User: The target is an archaeal protein of the UPF0175 family, or possibly one domain of it. What is its binding site like?

Target sequence: MSQLISVRLPEDIHTELDHLSKAEDKDKSAIIRELLTRGIKEKRLDKAIELYSQGKITLWKAARTADVSLWKIIEVLREKHVELQYGPEELKEDLKALEESP

Starting minibinder, 94 residues: SEAEIAKRMSPGSKAEIYQRRGLAIIWIIEALAEQGRLPPAEARRIAAEFRRFVDAVEREPDPDAVERGFYALLRAHPRLLELLREVAREALAQ

This is the structural model for those sequences.
Amino acid sequence: MSQLISVRLPEDIHTELDHLSKAEDKDKSAIIRELLTRGIKEKRLDKAIELYSQGKITLWKAARTADVSLWKIIEVLREKHVELQYGPEELKEDLKALEESP
Amino acid sequence: SEAEIAKRMSPGSKAEIYQRRGLAIIWIIEALAEQGRLPPAEARRIAAEFRRFVDAVEREPDPDAVERGFYALLRAHPRLLELLREVAREALAQ
Repeated sequence: MSQLISVRLPEDIHTELDHLSKAEDKDKSAIIRELLTRGIKEKRLDKAIELYSQGKITLWKAARTADVSLWKIIEVLREKHVELQYGPEELKEDLKALEESP
Repeated sequence: SEAEIAKRMSPGSKAEIYQRRGLAIIWIIEALAEQGRLPPAEARRIAAEFRRFVDAVEREPDPDAVERGFYALLRAHPRLLELLREVAREALAQ
């Protein structure tokens, strides 16, 4: 069931909504719903990245929680310079394990 | 099922670990290409193989097969392996 929420918007936001409505041939309600949906998804993604960086969730869980591909999570981690938790010691161990396993 | 996948991809599980390691290798491949240490076309080809591995991890019910797949992919690319040994040596010497 949908609900009505009222909010005061700055004049520059009203102006931009008018421009978008004309440019896309959509009413302002449709534009607002699209922008809010995207903004909420961005907030969820930002929170998932924050939790991953704190060690609280895995990359897989972050992607599921944010409802995005694993590759989107990786793209954002790169932009924010967040580590993948794989360092030189882990790389050395993998290379040694490879030499010991056929 | 989603419940089985979530269990296999839990923190510290073998599947979770090797998915993350595969992603890290892709980053190293891209850095090597940016540094001119790996030809860009080769880097893109190898990175695409690791991307396919990473995408397949959650569908593999046997975590040991995930581990074997990771090492098989590394073995398939000897130039990458030599560069990875150099990267590890350089990083640990600091």

Reply: The site spans helices and loops. The target offers aromatic side chains at W60, W71 and Y86, aliphatic ones such as I74, L84, L91 and L98, and charges at R64, R78 and D94. All structures and effects on binding described here are predicted by a model, not measured in a laboratory.

User: The first design combines I28A and D55H. Binder I28 only grazes target L91, while binder D55 lies against target W71 and hydrogen-bonds to it. What happens?

Reply: The design is about level with the start, which remains the current lead. Binder A28 has no steady partner, and H55 meets target L70 instead of W71. Nearby contacts shift too, so gains may offset losses.

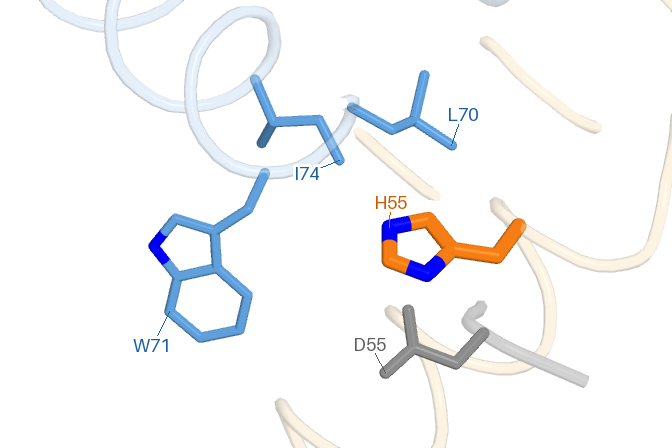
Binder D55H with target L70, W71 and I74, showing the old side chain in gray, the new one in orange and target residues in blue. These views use one predicted model apiece and draw its polar contacts as dashes; some don't hold up in repeat predictions, and the text doesn't count them.

User: In binder helix 1, E2 forms a salt bridge with target R64. What about E2D?

Reply: The score is essentially unchanged, so E2 stays. The shorter aspartate still reaches target R64, suggesting that either acid serves here.

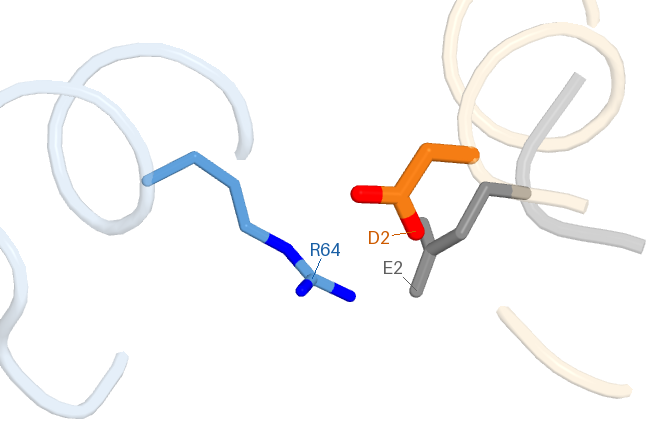
Binder E2D beside target R64.

User: Binder R51, in helix 3, rests against target W71. How does R51Q fare?

Reply: It is inferior by the score and is dropped. The model cannot place this binder with confidence, so its contacts are unknown. One possibility is that glutamine lacks the reach and positive charge that suit a tryptophan ring.

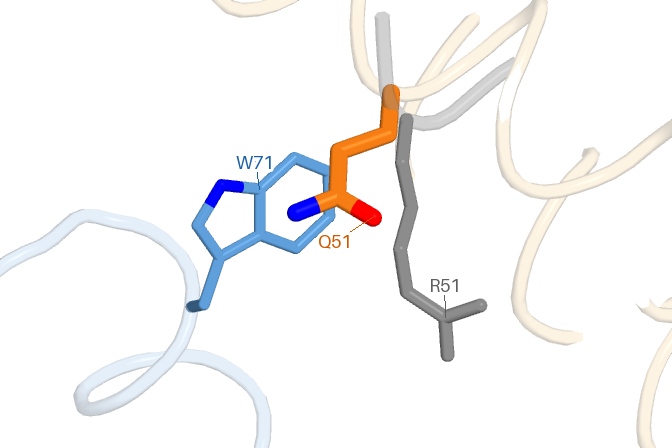
Binder R51Q with target W71.

User: And R51K, at that same contact with target W71?

Reply: This design roughly ties with the current lead, which keeps R51. Lysine preserves the contact with the ring. Together with the glutamine result, that suggests a preference for a long, positive side chain, perhaps through a cation–π interaction.

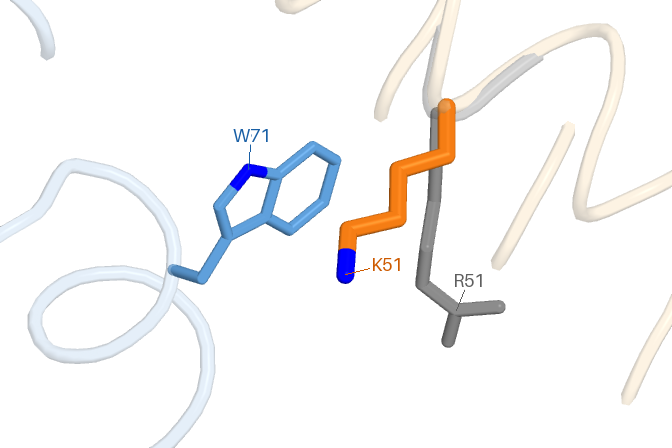
Binder R51K with target W71.

User: In binder helix 5, L92 touches target P88, E89 and K92. What does L92R do?

Reply: It makes little difference to the score and is not kept. The arginine sits near the like charge of target K92, while binder R21 gains a salt bridge to target E93. Such changes may cancel out.

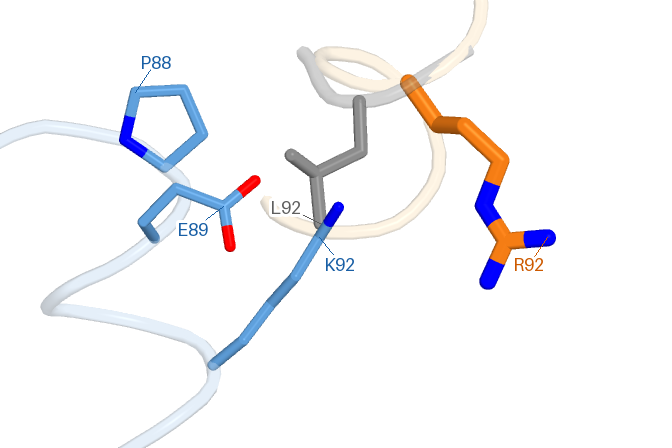
Binder L92R near target P88, E89 and K92.

User: Binder P11 lies in the loop after helix 1, against target T58. What about P11Q?

Reply: By the score it is inferior, so proline stays. No reliable arrangement of the complex emerges. Proline restricts the backbone, and losing it may loosen the loop, though there are no dependable contacts to check this against.

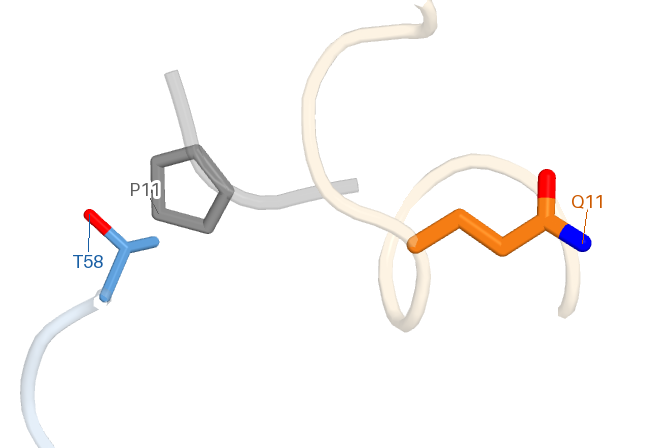
Binder P11Q with target T58, the variant laid onto the earlier design's pose.

User: In helix 2, binder R21 touches target Y86 and forms a salt bridge with target D94. How does R21K compare?

Reply: It is superior by the score and becomes the current lead. Lysine has the same partners and the same salt bridge, so those contacts do not explain the gain. Its smaller charged tip may simply fit more easily.

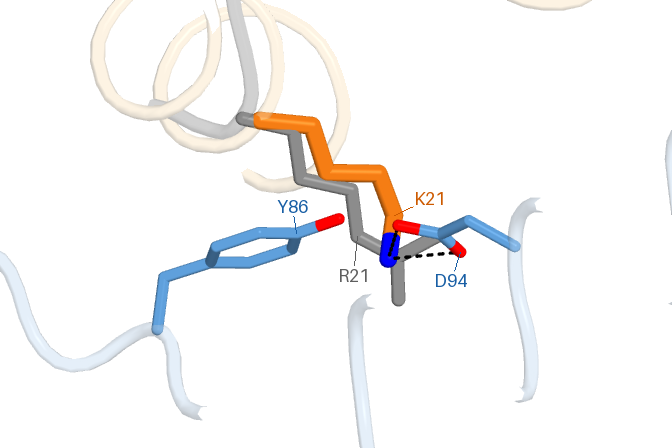
Binder R21K with target Y86 and D94.

User: Next come K21R and L81F together. Binder K21 meets target Y86 and D94, and binder L81, in helix 5, touches target L98. What is the result?

Reply: The pair is inferior by the score, leaving K21 and L81 in place. Binder R21 keeps the same partners, and F81 reaches target L95 and E99 as well as L98. Undoing the favorable lysine replacement could account for the decline, so the phenylalanine's own effect is unclear.

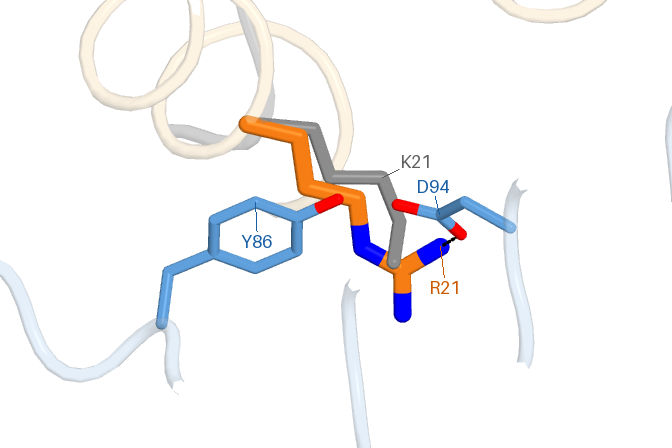
Binder K21R with target Y86 and D94.

User: What about E16D with A88L? Binder E16, in helix 2, touches target T58, and binder A88, in helix 5, touches target L91.

Reply: This design is superior by the score, and both replacements join K21 in the current lead. Binder D16 stays against target T58, while L88 spreads across target P88, L91, K92 and L95. Among other shifts, binder M9 gains a backbone hydrogen bond to target T58, and binder P11 reaches target I57. Leucine plausibly fills space that alanine leaves empty, and aspartate may help the nearby loop settle, but neither is tested alone.

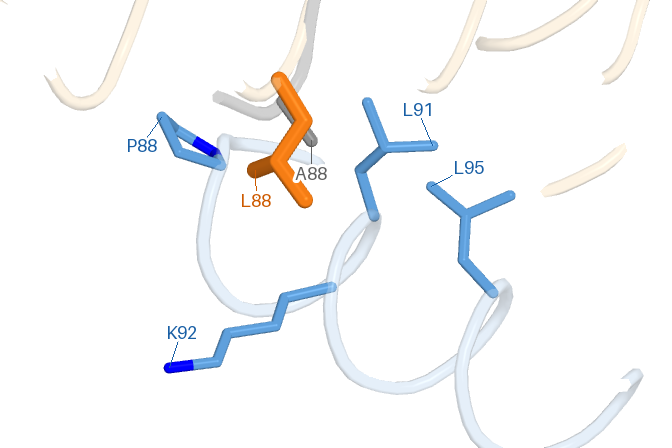
Binder A88L among target P88, L91, K92 and L95.

User: Another design pairs R51W with Y71F. Binder R51 leans on target W71. Binder Y71, in helix 4, hydrogen-bonds to target D94 and also touches A97 and L98. How does it do?

Reply: It comes out inferior by the score, and neither replacement is kept. Binder W51 contacts target L70, W71 and I74, but binder L23, I26 and V54 all lose touch with W71. Binder F71 keeps its neighbors but lacks the hydroxyl for the hydrogen bond. Crowding by the tryptophan, the missing bond or both could be responsible.

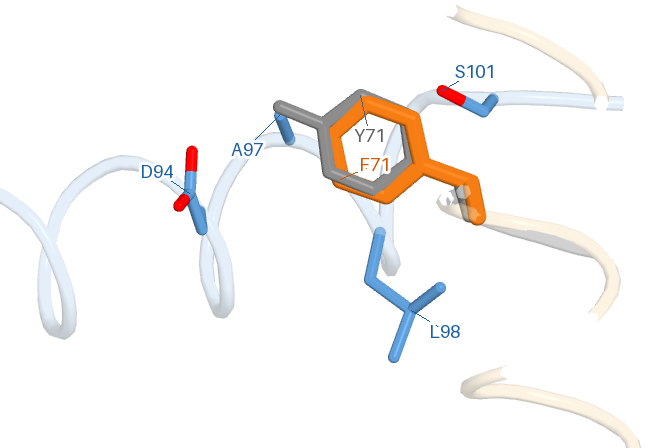
Binder Y71F with target D94, A97, L98 and S101.

User: Binder P11 now sits against target I57 and T58. What happens with P11V?

Reply: The design is far inferior by the score, so P11 remains. Valine makes no lasting contact, and binder helix 1 loses both the E2 salt bridge to target R64 and the A6 contact with target W60. Since a polar and a nonpolar replacement both fall short, proline's backbone shape probably matters, perhaps by positioning helix 1.

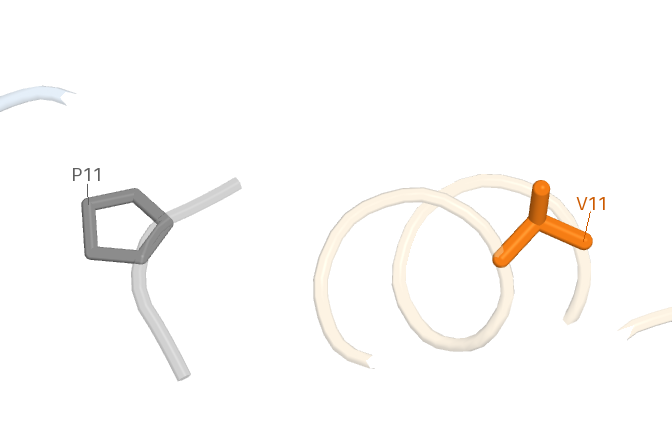
Binder P11V, with the old binder laid onto the new pose and no target residue close enough to be drawn.

User: In helix 2, binder E30 makes a salt bridge with target R78. What about E30D?

Reply: The two designs score about alike, and E30 is retained. Aspartate keeps the salt bridge, so side-chain length seems to matter little for this pairing.

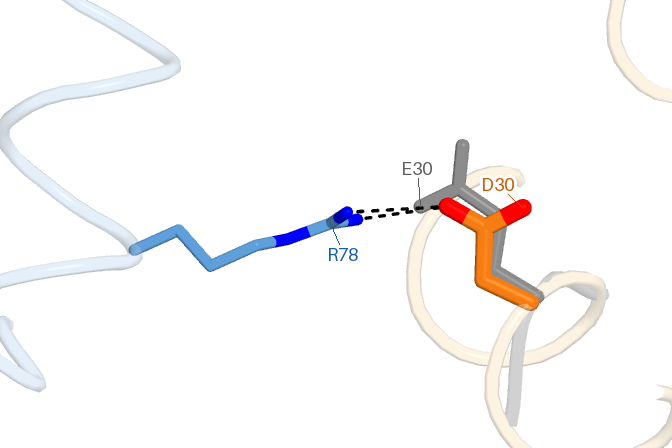
Binder E30D beside target R78.

User: On the same helix, binder L23 contacts target W71 and I74. How does L23V fare?

Reply: It is far superior by the score and is carried into the current lead. Valine keeps target I74 and exchanges W71 for target L84. Its shorter, branched side chain may let the helix sit more comfortably on this hydrophobic patch, although the modest change in contacts does not fully explain so large a gain.

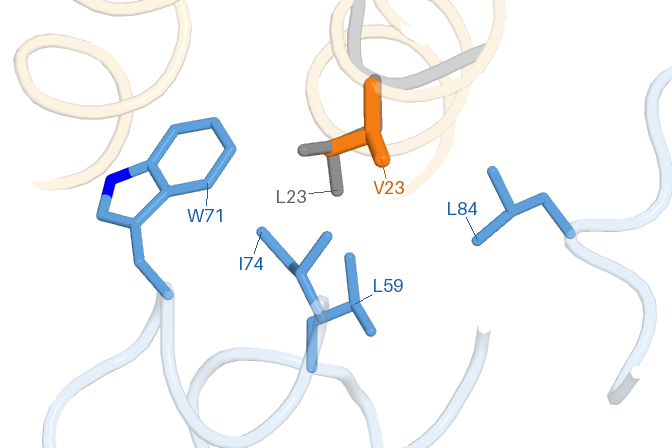
Binder L23V among target L59, W71, I74 and L84.

User: Binder R20, also in helix 2, touches target Y52 and L59 and hydrogen-bonds to the backbone of target L84. What does R20M do?

Reply: It leaves the score about where it is, and R20 stays. Methionine lies along target L84, Q85 and Y86 instead. That packing may make up for the lost hydrogen bond.

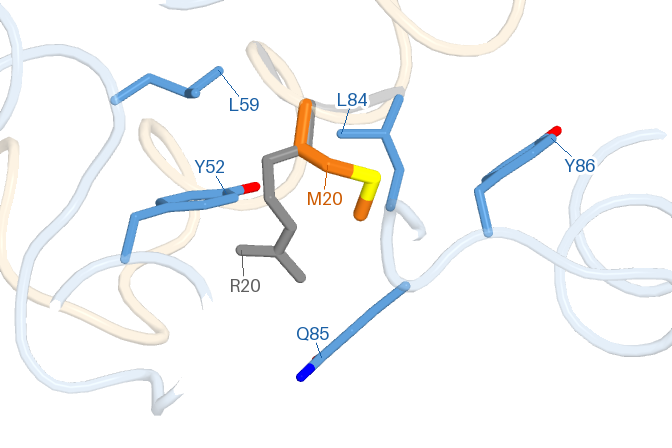
Binder R20M with target Y52, L59, L84, Q85 and Y86.

User: In helix 1, binder M9 rests on target W60 and has a backbone hydrogen bond to target T58. And M9F?

Reply: It is on a par with the current lead and is not adopted. Phenylalanine preserves both interactions, which suggests that either large nonpolar side chain can cover the tryptophan.

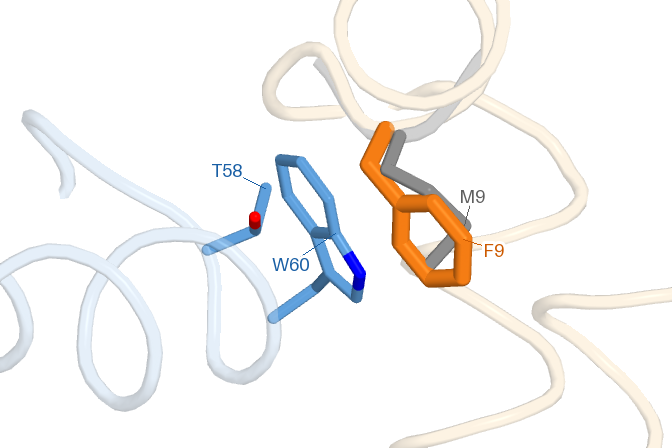
Binder M9F with target T58 and W60.

User: Binder I26, in helix 2, lies against target W71. What follows from I26V?

Reply: There is no appreciable change in score, so I26 stays. Valine only brushes the ring, and binder D55 also loses its packing there. The model appears to tolerate somewhat thinner coverage of target W71.

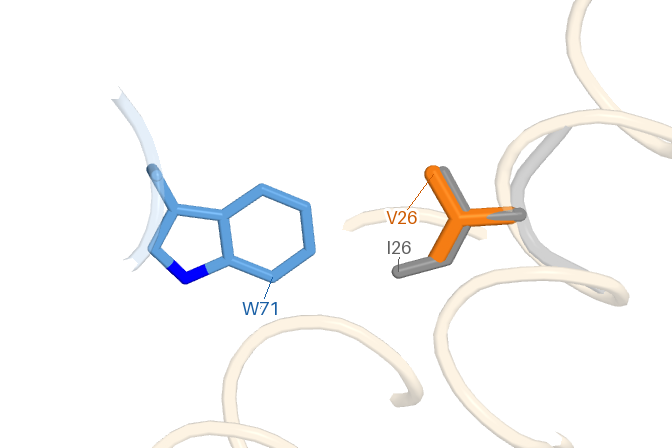
Binder I26V beside target W71.

User: What about L88F with L92E in helix 5? Binder L88 contacts target P88, L91, K92 and L95, while binder L92 now hardly reaches target P88.

Reply: The design scores much like the current lead, and neither replacement is kept. Binder F88 covers the same patch, and E92 finds no stable partner. The patch seems to accept either bulky hydrophobic residue, with binder position 92 contributing little.

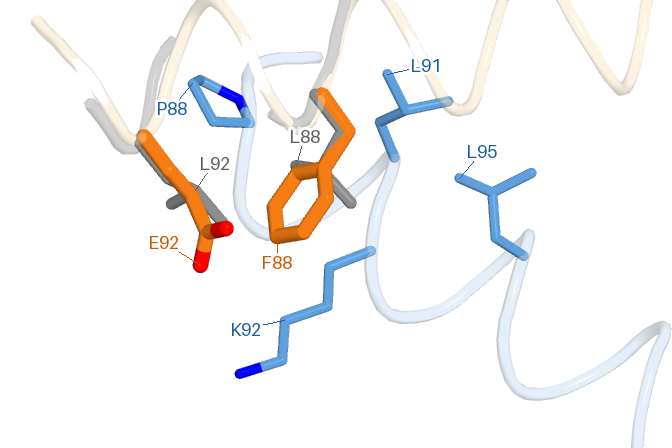
Binder L88F and L92E with target P88, L91, K92 and L95.

User: Which design is best overall?

Reply: The one carrying E16D, R21K, L23V and A88L. It is far superior to the start by the score, and its interface is predicted with confidence.

Its sequence: SEAEIAKRMSPGSKADIYQRKGVAIIWIIEALAEQGRLPPAEARRIAAEFRRFVDAVEREPDPDAVERGFYALLRAHPRLLELLREVLREALAQ

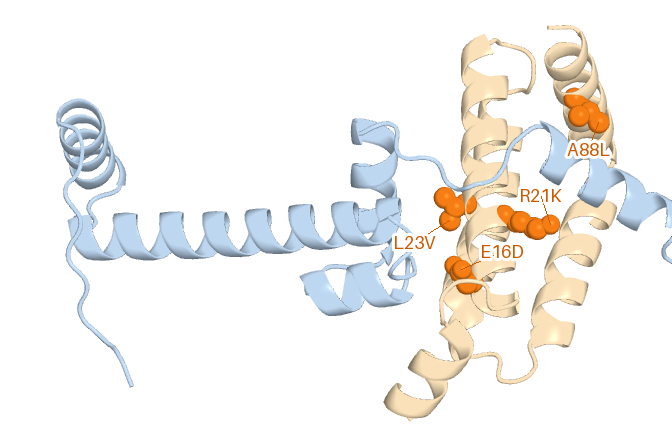
The whole final complex, with the target in pale blue, the binder in pale orange and side chains that differ from the start as orange spheres.

User: So what does this target want from a binder?

Reply: The predictions favor well-fitted hydrophobic contacts flanked by complementary charges. On binder helix 2, that means a compact valine at 23 against target I74 and L84, and lysine at 21 beside target Y86 and D94. Binder W27 also lies across target I74, L77, R78 and L84, though no replacement tests it.

Elsewhere on the binder, they favor proline at 11 by target I57 and T58, and a long, positive side chain at 51 against target W71. A bulky hydrophobic residue at binder 88, facing target L91 and L95, is favored in company with aspartate at 16. Either acid serves at binder 2 and 30, opposite the target's arginines, and binder 9, 20, 26 and 92 show some latitude.

The predictions argue against replacing binder P11, putting glutamine at 51, or combining tryptophan at 51 with loss of the binder's Y71 hydroxyl. Extra bulk is no guarantee of better predicted binding: both single replacements that improve the score make a side chain smaller while keeping its chemical character.